# Swapping antibody residues against an HTH cro/C1-type domain protein

A lone tryptophan sits in a loop near the start of the target, an HTH cro/C1-type domain-containing protein. That loop and the neighbouring helices form the site for a designed antibody Fv.

Target sequence: MAIKTERWDAAEFLNDEEDIRLYLEAAFEDGEPAIIRAALNDVARARGMTALAKETGLSREALYKALGENGNPTLDTLVKLTRALGVRLSIAA

Starting design: VH: QVQLVQSGAEVKKPGSSVKVSCKASGGTFRLSLIHWVRQAPGQGLEWMGIIGPVFGRAYYNQRFKGRVTITADESTSTAYMELSSLRSEDTAVYYCARDIFGREGGSALDVWGQGTLVTVSS VL: DIVMTQTPLSLSVTPGQPASISCRSSQSLLSSDGKNYLHWYLQKPGQSPQLLIYEASNRASGVPDRFSGSGSGTDFTLKISRVEAEDVGVYYCMQDLYLPVTFGQGTKLEIK

Predicted starting complex, target first:
Amino acid sequence: MAIKTERWDAAEFLNDEEDIRLYLEAAFEDGEPAIIRAALNDVARARGMTALAKETGLSREALYKALGENGNPTLDTLVKLTRALGVRLSIAA
Amino acid sequence: QVQLVQSGAEVKKPGSSVKVSCKASGGTFRLSLIHWVRQAPGQGLEWMGIIGPVFGRAYYNQRFKGRVTITADESTSTAYMELSSLRSEDTAVYYCARDIFGREGGSALDVWGQGTLVTVSS
Amino acid sequence: DIVMTQTPLSLSVTPGQPASISCRSSQSLLSSDGKNYLHWYLQKPGQSPQLLIYEASNRASGVPDRFSGSGSGTDFTLKISRVEAEDVGVYYCMQDLYLPVTFGQGTKLEIK
Repeated sequence: MAIKTERWDAAEFLNDEEDIRLYLEAAFEDGEPAIIRAALNDVARARGMTALAKETGLSREALYKALGENGNPTLDTLVKLTRALGVRLSIAA
Repeated sequence: QVQLVQSGAEVKKPGSSVKVSCKASGGTFRLSLIHWVRQAPGQGLEWMGIIGPVFGRAYYNQRFKGRVTITADESTSTAYMELSSLRSEDTAVYYCARDIFGREGGSALDVWGQGTLVTVSS
Repeated sequence: DIVMTQTPLSLSVTPGQPASISCRSSQSLLSSDGKNYLHWYLQKPGQSPQLLIYEASNRASGVPDRFSGSGSGTDFTLKISRVEAEDVGVYYCMQDLYLPVTFGQGTKLEIK
């Protein structure tokens, strides 16, 4: 699609699964919870909230709330989200 | 503290190319977006393009019609801007400036390099 | 491209007096997220630009509270409640809601 003077969004860089992995990897490497939550939100918006709600078993409202400003997703929610996004959480040295 | 340090001034002949570097320190380069902005003598600011270094992908101001190439090297935390087919009207100070992914506030160019004067003369 | 129009282009102010600079955009800068993607920069003589105000009204770190921003949509204002000698330079508004990123033409502030 040709680029126009339309709304700019960081999600413009998230074209495929590799971009998503690279972005999430950088956010988790930073480690700040707000940065991680914002990155998950960007990725969720790029992938589609409806599709993620279906795959995770959460309502769209619950996803928006968990990933929005001041959200605090549970560990269960994080595991479901990362699995649905096609990535795995692991511990690096 | 995040700092952007640019390469030194250059004098170039019309028709040649220039490549300006912008080295970042004191922050997470992988979460950065690096913009390039130029300022001709006595003139305002003109945006040239942006790169997301972790993605290796850049977006450009079409006013430059493909004469600009922006790249980044994560291993050295350095972004580059190359401007080809130089003309006298390309004489300007070239700045790099930083933006960051995942910030709760919006994007803003909160850190700027010191600027690189490129003079194009015959 | 989004055109950013600043007024005035030049301003002479007696120290201690207020100053006001307007910026108008050719399209609304209010995003669906409720934020205005309009920012203000000061370029002091011989220096790189520095961020003063982001998202229309938020002061950047280290910026004195005599600087304030207001406005929404297409009309924005930067105010300095008491101009000091160190405030001289060129003020730019900038939008980054749409690419290409565009700046106003600048407003030169001088002390008289």

All structures and changes in binding described here are predictions, not measurements. Numbering is sequential along each chain. Binder residues are marked heavy or light, and unmarked numbered residues belong to the target. Each mutant is compared with the template, the best design so far.

## Heavy arginine 57 to lysine, heavy glycine 106 to glutamine, light tyrosine 98 to lysine

Problem: What is your verdict on these swaps: a help, a hindrance, or neither for predicted binding?

Solution: Neither, really. In CDR-H2, heavy Lys57 keeps arginine's Asp19 salt bridge and Phe13 packing, but hydrogen-bonds to Asn15 instead of the Phe13 backbone. Heavy Gln106, like glycine, makes no lasting contact. Light Lys98 gives up tyrosine's packing along Thr5 to Arg7, though new contacts elsewhere may compensate.

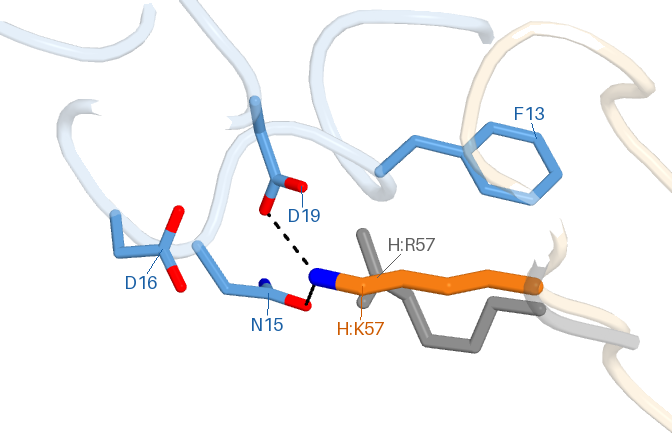
Heavy arginine 57 to lysine near Phe13, Asn15 and Asp19, with the old side chain gray, the new orange and target residues blue. Dashes in these pictures mark polar contacts in a single prediction; the text counts only contacts that most of the models share.

## Light tyrosine 98 to lysine

Problem: Is this swap alone a predicted improvement over the template?

Solution: No, it's on par. In CDR-L3, tyrosine lies against Thr5, Glu6 and Arg7, while lysine keeps only Thr5. Heavy Ser107 and light Tyr37 pick up Arg7, perhaps making the ring dispensable.

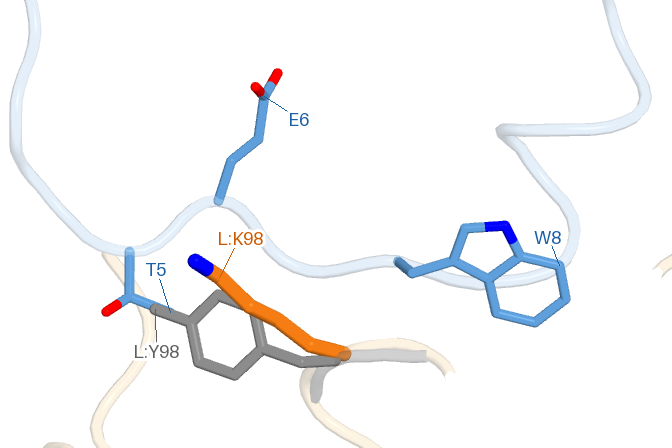
Light tyrosine 98 to lysine near Thr5, Glu6 and Trp8, with the old binder overlaid on the new pose.

## Heavy phenylalanine 55 to isoleucine, light proline 100 to alanine

Problem: What's the effect on predicted binding?

Solution: Negative. In CDR-H2, heavy Ile55 keeps Phe13, Leu14 and Asp19 but lacks the ring's reach to Tyr23. Light Ala100 loses proline's faint contact with Thr5, and the binder shifts. Lost aromatic packing is a plausible cause, but neither swap is tested alone.

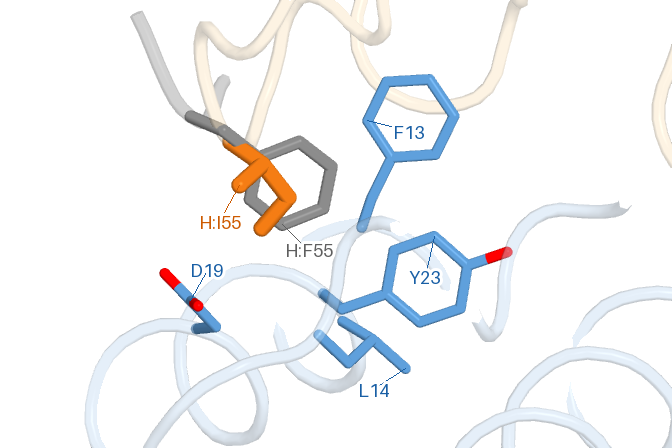
Heavy phenylalanine 55 to isoleucine among Phe13, Leu14, Asp19 and Tyr23.

## Heavy leucine 31 to arginine, light leucine 97 to threonine, light tyrosine 98 to histidine

Problem: Would you expect these swaps to help binding, hinder it, or neither?

Solution: A predicted hindrance. In the template, heavy Leu31 of CDR-H1 nestles against Tyr23, Ala26, Ala27 and Asp30, while both light residues lie along the tryptophan's loop. Arginine may suit that largely nonpolar helical patch poorly, but the mutant cannot be placed reliably, so its contacts are unknown.

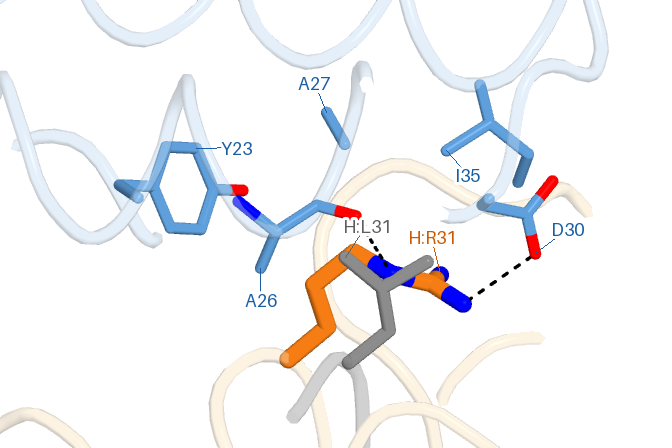
Heavy leucine 31 to arginine with Tyr23, Ala26, Ala27 and Asp30.

## Heavy glycine 52 to isoleucine, light leucine 97 to phenylalanine

Problem: Does this mutant improve on the template's modelled binding?

Solution: Yes, greatly, and it becomes the template. In CDR-H2, heavy Ile52 presses against Phe13, which glycine only grazes. In CDR-L3, light Phe97 trades leucine's Arg7 packing and Trp8 backbone hydrogen bond for Lys4 packing and a Thr5 backbone bond. The binder shifts, bringing heavy Leu33 and heavy Ile50 onto Trp8. Better burial of the target's aromatic rings may explain the gain, though neither swap can be credited separately.

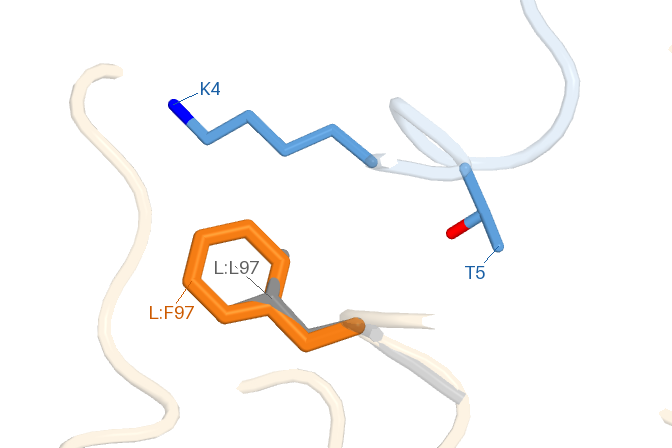
Light leucine 97 to phenylalanine near Lys4 and Thr5, with the old binder overlaid on the new pose.

## Heavy glycine 102 to leucine

Problem: How does this swap affect computed binding?

Solution: Neutral. In CDR-H3, glycine's backbone hydrogen bond with Trp8 gives way to leucine packing against Ile35, Ala38 and Ala39. Gain and loss appear to cancel.

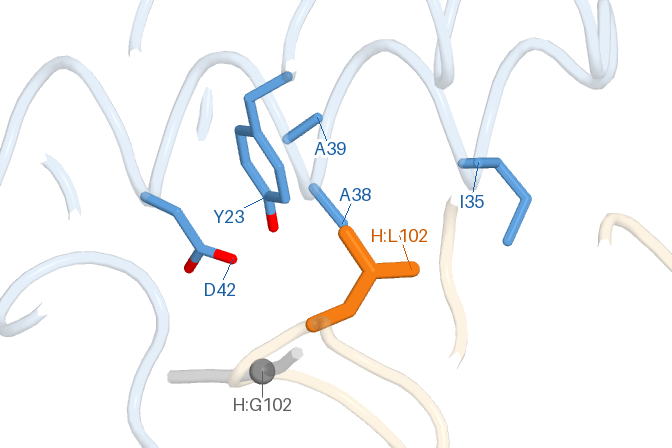
Heavy glycine 102 to leucine near Ile35, Ala38 and Ala39, with the old binder overlaid on the new pose.

## Heavy arginine 57 to lysine

Problem: On the current template, is this swap a help, a hindrance, or neither for predicted binding?

Solution: A large hindrance. Lysine keeps the Asp19 salt bridge but loses the hydrogen bond to the Phe13 backbone, and heavy Gly102 loses its bond to Trp8. Charge alone seems insufficient. The earlier mutant that tolerates this lysine has a different template, and there it also contacts Phe13 and Asn15, which may cushion the loss.

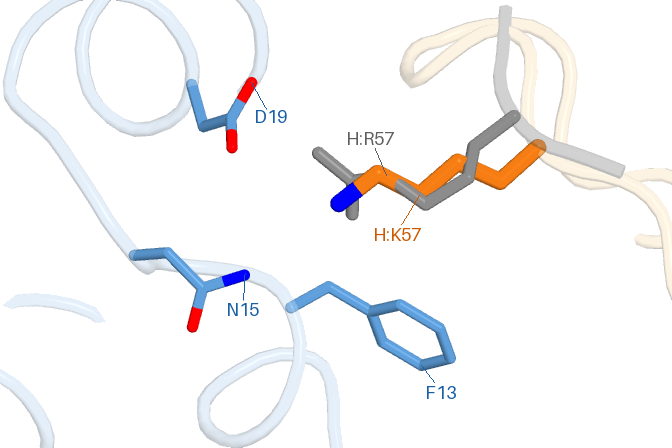
Heavy arginine 57 to lysine beside Phe13, Asn15 and Asp19.

## Heavy glutamate 104 to tryptophan

Problem: Is this mutant expected to bind better than the template?

Solution: No, it's on par. In CDR-H3, glutamate sits near the like-charged Glu69, whereas tryptophan hydrogen-bonds to Tyr23 and rests against it and Ile35. These contacts look favorable and do not explain the lack of gain.

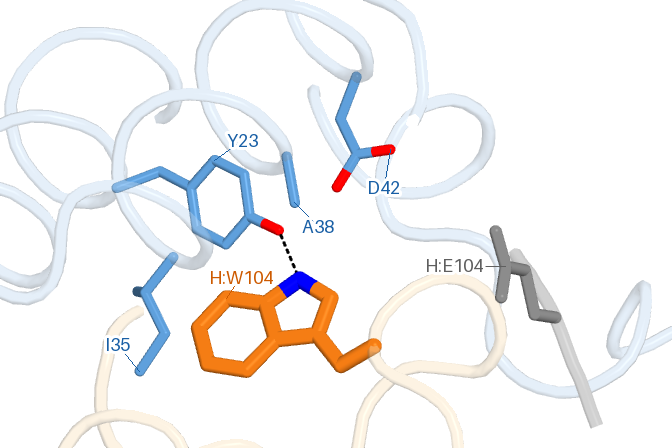
Heavy glutamate 104 to tryptophan near Tyr23 and Ile35, with the old binder overlaid on the new pose.

## Heavy arginine 30 to asparagine, heavy isoleucine 50 to tryptophan

Problem: Which word describes their effect on predicted binding?

Solution: Negative. Heavy Arg30 in CDR-H1 forms salt bridges with Glu25 and Glu29, while the short, neutral asparagine merely brushes Ala26. Heavy Trp50 meets Trp8 as isoleucine does, and the pose moves. The lost charge pairs probably matter, though the added bulk may too.

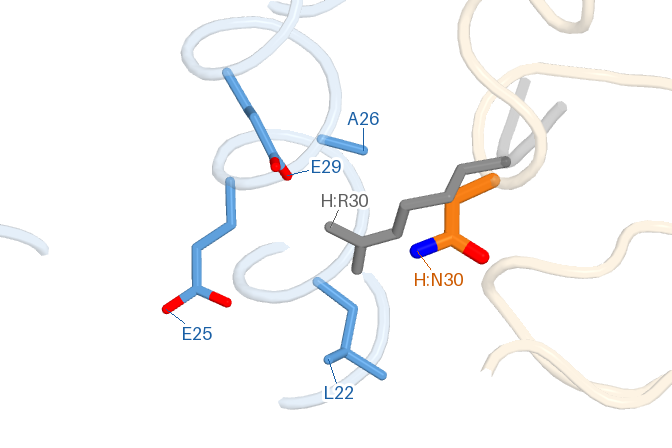
Heavy arginine 30 to asparagine near Glu25, Ala26 and Glu29.

## Heavy valine 54 to tyrosine, light aspartate 96 to lysine

Problem: Your verdict for modelled binding: help, hindrance, or neither?

Solution: A severe hindrance. Heavy Tyr54 adds Ala26 to valine's Leu22 contact, but light Lys96 loses aspartate's backbone hydrogen bond to Thr5 and only skims Trp8. The binder shifts, taking heavy Phe55 off Phe13. A positive charge may be unwelcome near the loop bearing Lys4 and Arg7, but either swap could be responsible.

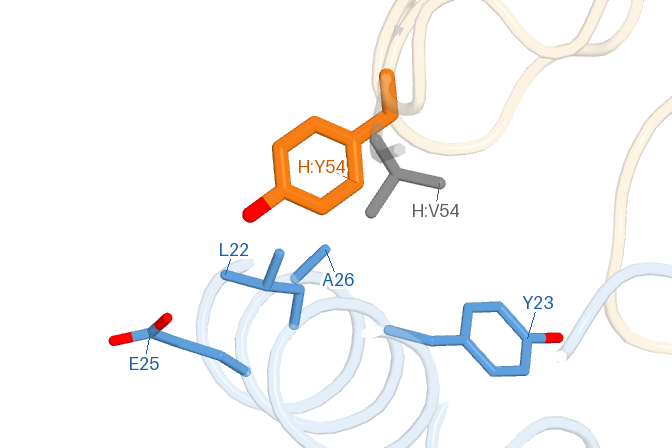
Heavy valine 54 to tyrosine near Leu22 and Ala26.

## Heavy leucine 33 to tryptophan, heavy arginine 57 to asparagine, heavy glycine 105 to tryptophan

Problem: Is this mutant a predicted improvement?

Solution: No, it's a long step backward. Heavy Trp33 keeps leucine's Trp8 contact, and heavy Trp105 reaches Ile35 where glycine only grazes Arg7. Heavy Asn57, however, loses both the Asp19 salt bridge and the Phe13 backbone bond, and the pose changes. This fits a need for arginine here without isolating it.

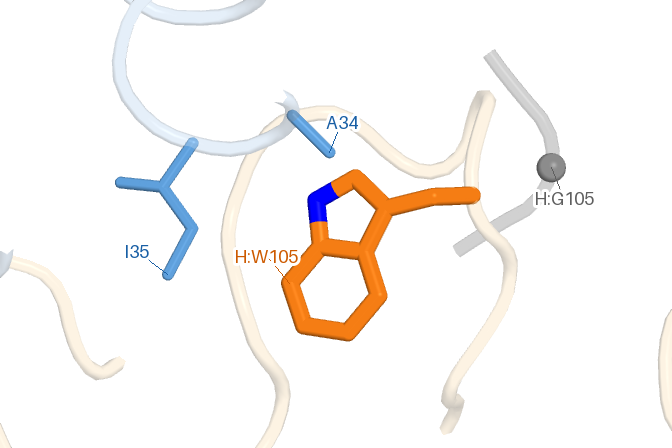
Heavy glycine 105 to tryptophan near Ala34 and Ile35, with the old binder overlaid on the new pose.

## Heavy arginine 57 to asparagine, light serine 31 to tyrosine

Problem: What's the effect on computed binding, in brief?

Solution: Strongly negative. Heavy Asn57 again forfeits both of arginine's polar links. In CDR-L1, serine's faint contact with Glu6 disappears, and tyrosine finds no stable partner. The asparagine shared with the previous mutant is the likelier cause.

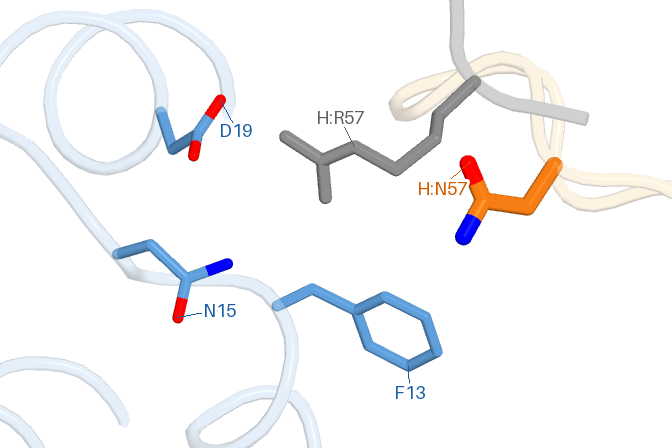
Heavy arginine 57 to asparagine beside Phe13, Asn15 and Asp19.

## Light tyrosine 98 to leucine

Problem: Is this swap a help, a hindrance, or neither for predicted binding?

Solution: A help, and it joins the template. Both side chains lie against Ala2 and Lys4, so the contacts do not explain the gain. Leucine may simply fit their nonpolar parts more comfortably.

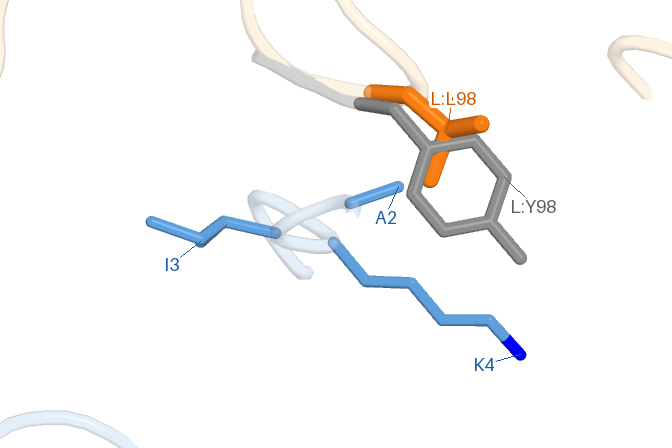
Light tyrosine 98 to leucine near Ala2, Ile3 and Lys4.

## Heavy arginine 30 to threonine, heavy arginine 57 to glutamine, light histidine 39 to aspartate

Problem: Does this mutant improve modelled binding?

Solution: No, it's a big step backward. Light Asp39 gains a salt bridge to Arg7 where histidine has no lasting contact. But heavy Thr30 keeps only Ala26 packing, and heavy Gln57 merely leans on Phe13. The new bridge apparently cannot replace the arginines' links to Asp19, Glu25 and Glu29.

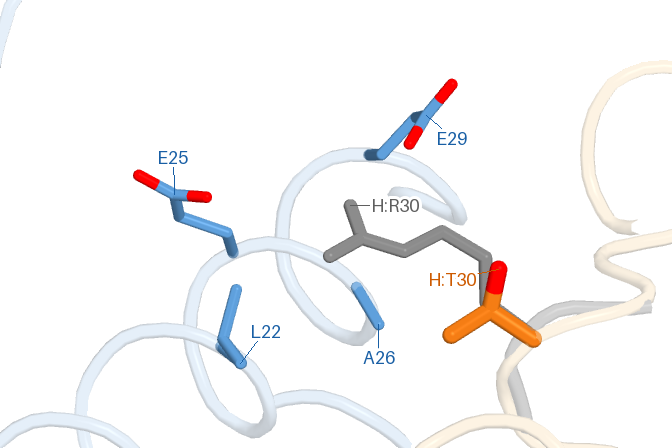
Heavy arginine 30 to threonine near Glu25, Ala26 and Glu29.

## Heavy glycine 105 to leucine, heavy glycine 106 to glutamine

Problem: What is their predicted effect on binding?

Solution: Neutral. These CDR-H3 glycines hardly engage the target, whereas heavy Leu105 covers Ile35 and Ala38, and heavy Gln106 meets Trp8. The binder shifts, and heavy Ile50 and heavy Ile52 leave Trp8, possibly offsetting the gains.

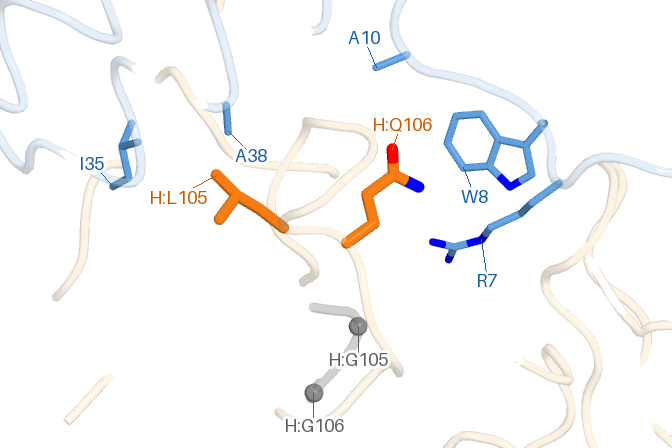
Heavy glycine 105 to leucine and heavy glycine 106 to glutamine near Trp8, Ile35 and Ala38, with the old binder overlaid on the new pose.

## Heavy proline 53 to valine, heavy glycine 105 to leucine, heavy glycine 106 to glutamine

Problem: What is your verdict on this trio for predicted binding: help, hindrance, or neither?

Solution: A help, and all three enter the template. The pose shifts, heavy Leu105 again covers Ile35 and Ala38, and heavy Gln106 meets both Arg7 and Trp8. Only heavy Val53 distinguishes this mutant from the previous one, so it makes the difference in this setting. Like proline, it has no lasting target contact, which suggests an indirect effect, perhaps on the shape of CDR-H2.

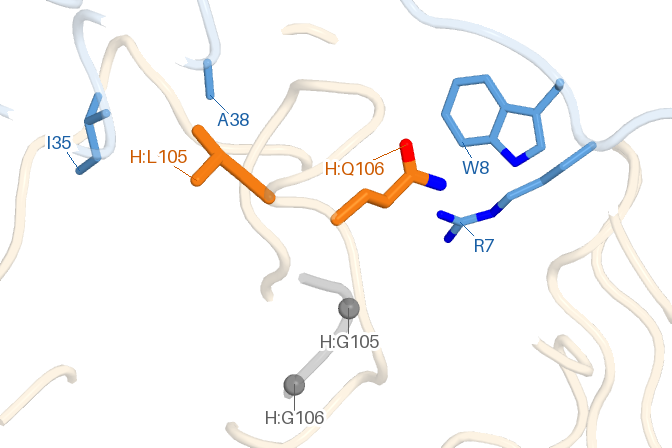
Heavy glycine 105 to leucine and heavy glycine 106 to glutamine near Arg7, Trp8, Ile35 and Ala38, with the old binder overlaid on the new pose.

## Heavy arginine 30 to tyrosine

Problem: Is this mutant a predicted improvement over the template?

Solution: No, it's a step backward. Tyrosine preserves the Ala26 packing but loses the salt bridges to Glu25 and Glu29, and heavy Gln106 slips off Trp8. This acidic helix face seems to prefer a positive partner.

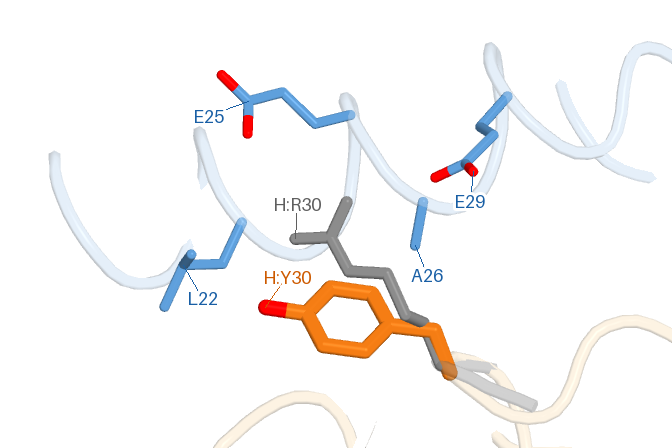
Heavy arginine 30 to tyrosine near Glu25, Ala26 and Glu29.

## The resulting design and what the target wants

The best design carries heavy Ile52, heavy Val53, heavy Leu105, heavy Gln106, light Phe97 and light Leu98. It is predicted to bind far better than the start, with a confidently modelled interface.

Final design: VH: QVQLVQSGAEVKKPGSSVKVSCKASGGTFRLSLIHWVRQAPGQGLEWMGIIIVVFGRAYYNQRFKGRVTITADESTSTAYMELSSLRSEDTAVYYCARDIFGRELQSALDVWGQGTLVTVSS VL: DIVMTQTPLSLSVTPGQPASISCRSSQSLLSSDGKNYLHWYLQKPGQSPQLLIYEASNRASGVPDRFSGSGSGTDFTLKISRVEAEDVGVYYCMQDFLLPVTFGQGTKLEIK

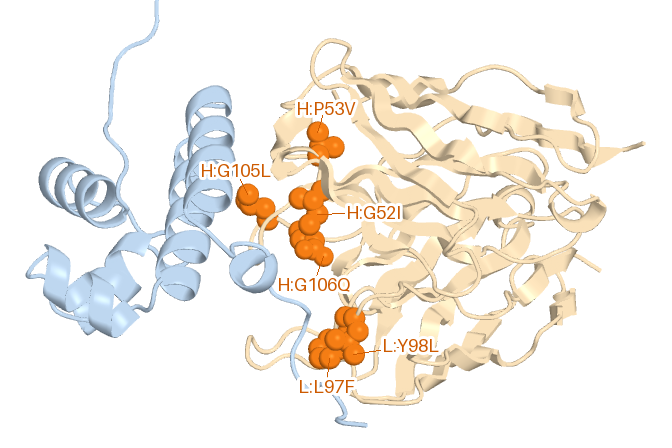
The whole final complex, with the target pale blue, the binder pale orange and side chains that differ from the start as orange spheres.

The predictions favor arginines facing the acidic helix: heavy Arg30 for Glu25 and Glu29, and heavy Arg57 for Asp19 and the Phe13 backbone. Between them, they favor nonpolar cover for Phe13, Leu22 and Tyr23, supplied by heavy Leu31, heavy Ile52, heavy Val54, heavy Phe55 and heavy Phe101.

Along the target's loop, heavy Leu33, heavy Gln106 and light Leu99 surround Trp8. In the final pose, light Phe97 lies along Thr5 to Arg7 and pairs backbones with Trp8, light Asp96 bridges to Arg7, and light Leu98 rests on Lys4.

The predictions argue against replacing either arginine, even with lysine at heavy position 57 in the later pose. Less certainly, they discourage shrinking heavy Phe55 or placing a positive charge at heavy position 31 or light position 96. Extra CDR-H3 bulk against Ile35 is not enough by itself, and brings a predicted gain only alongside heavy Val53.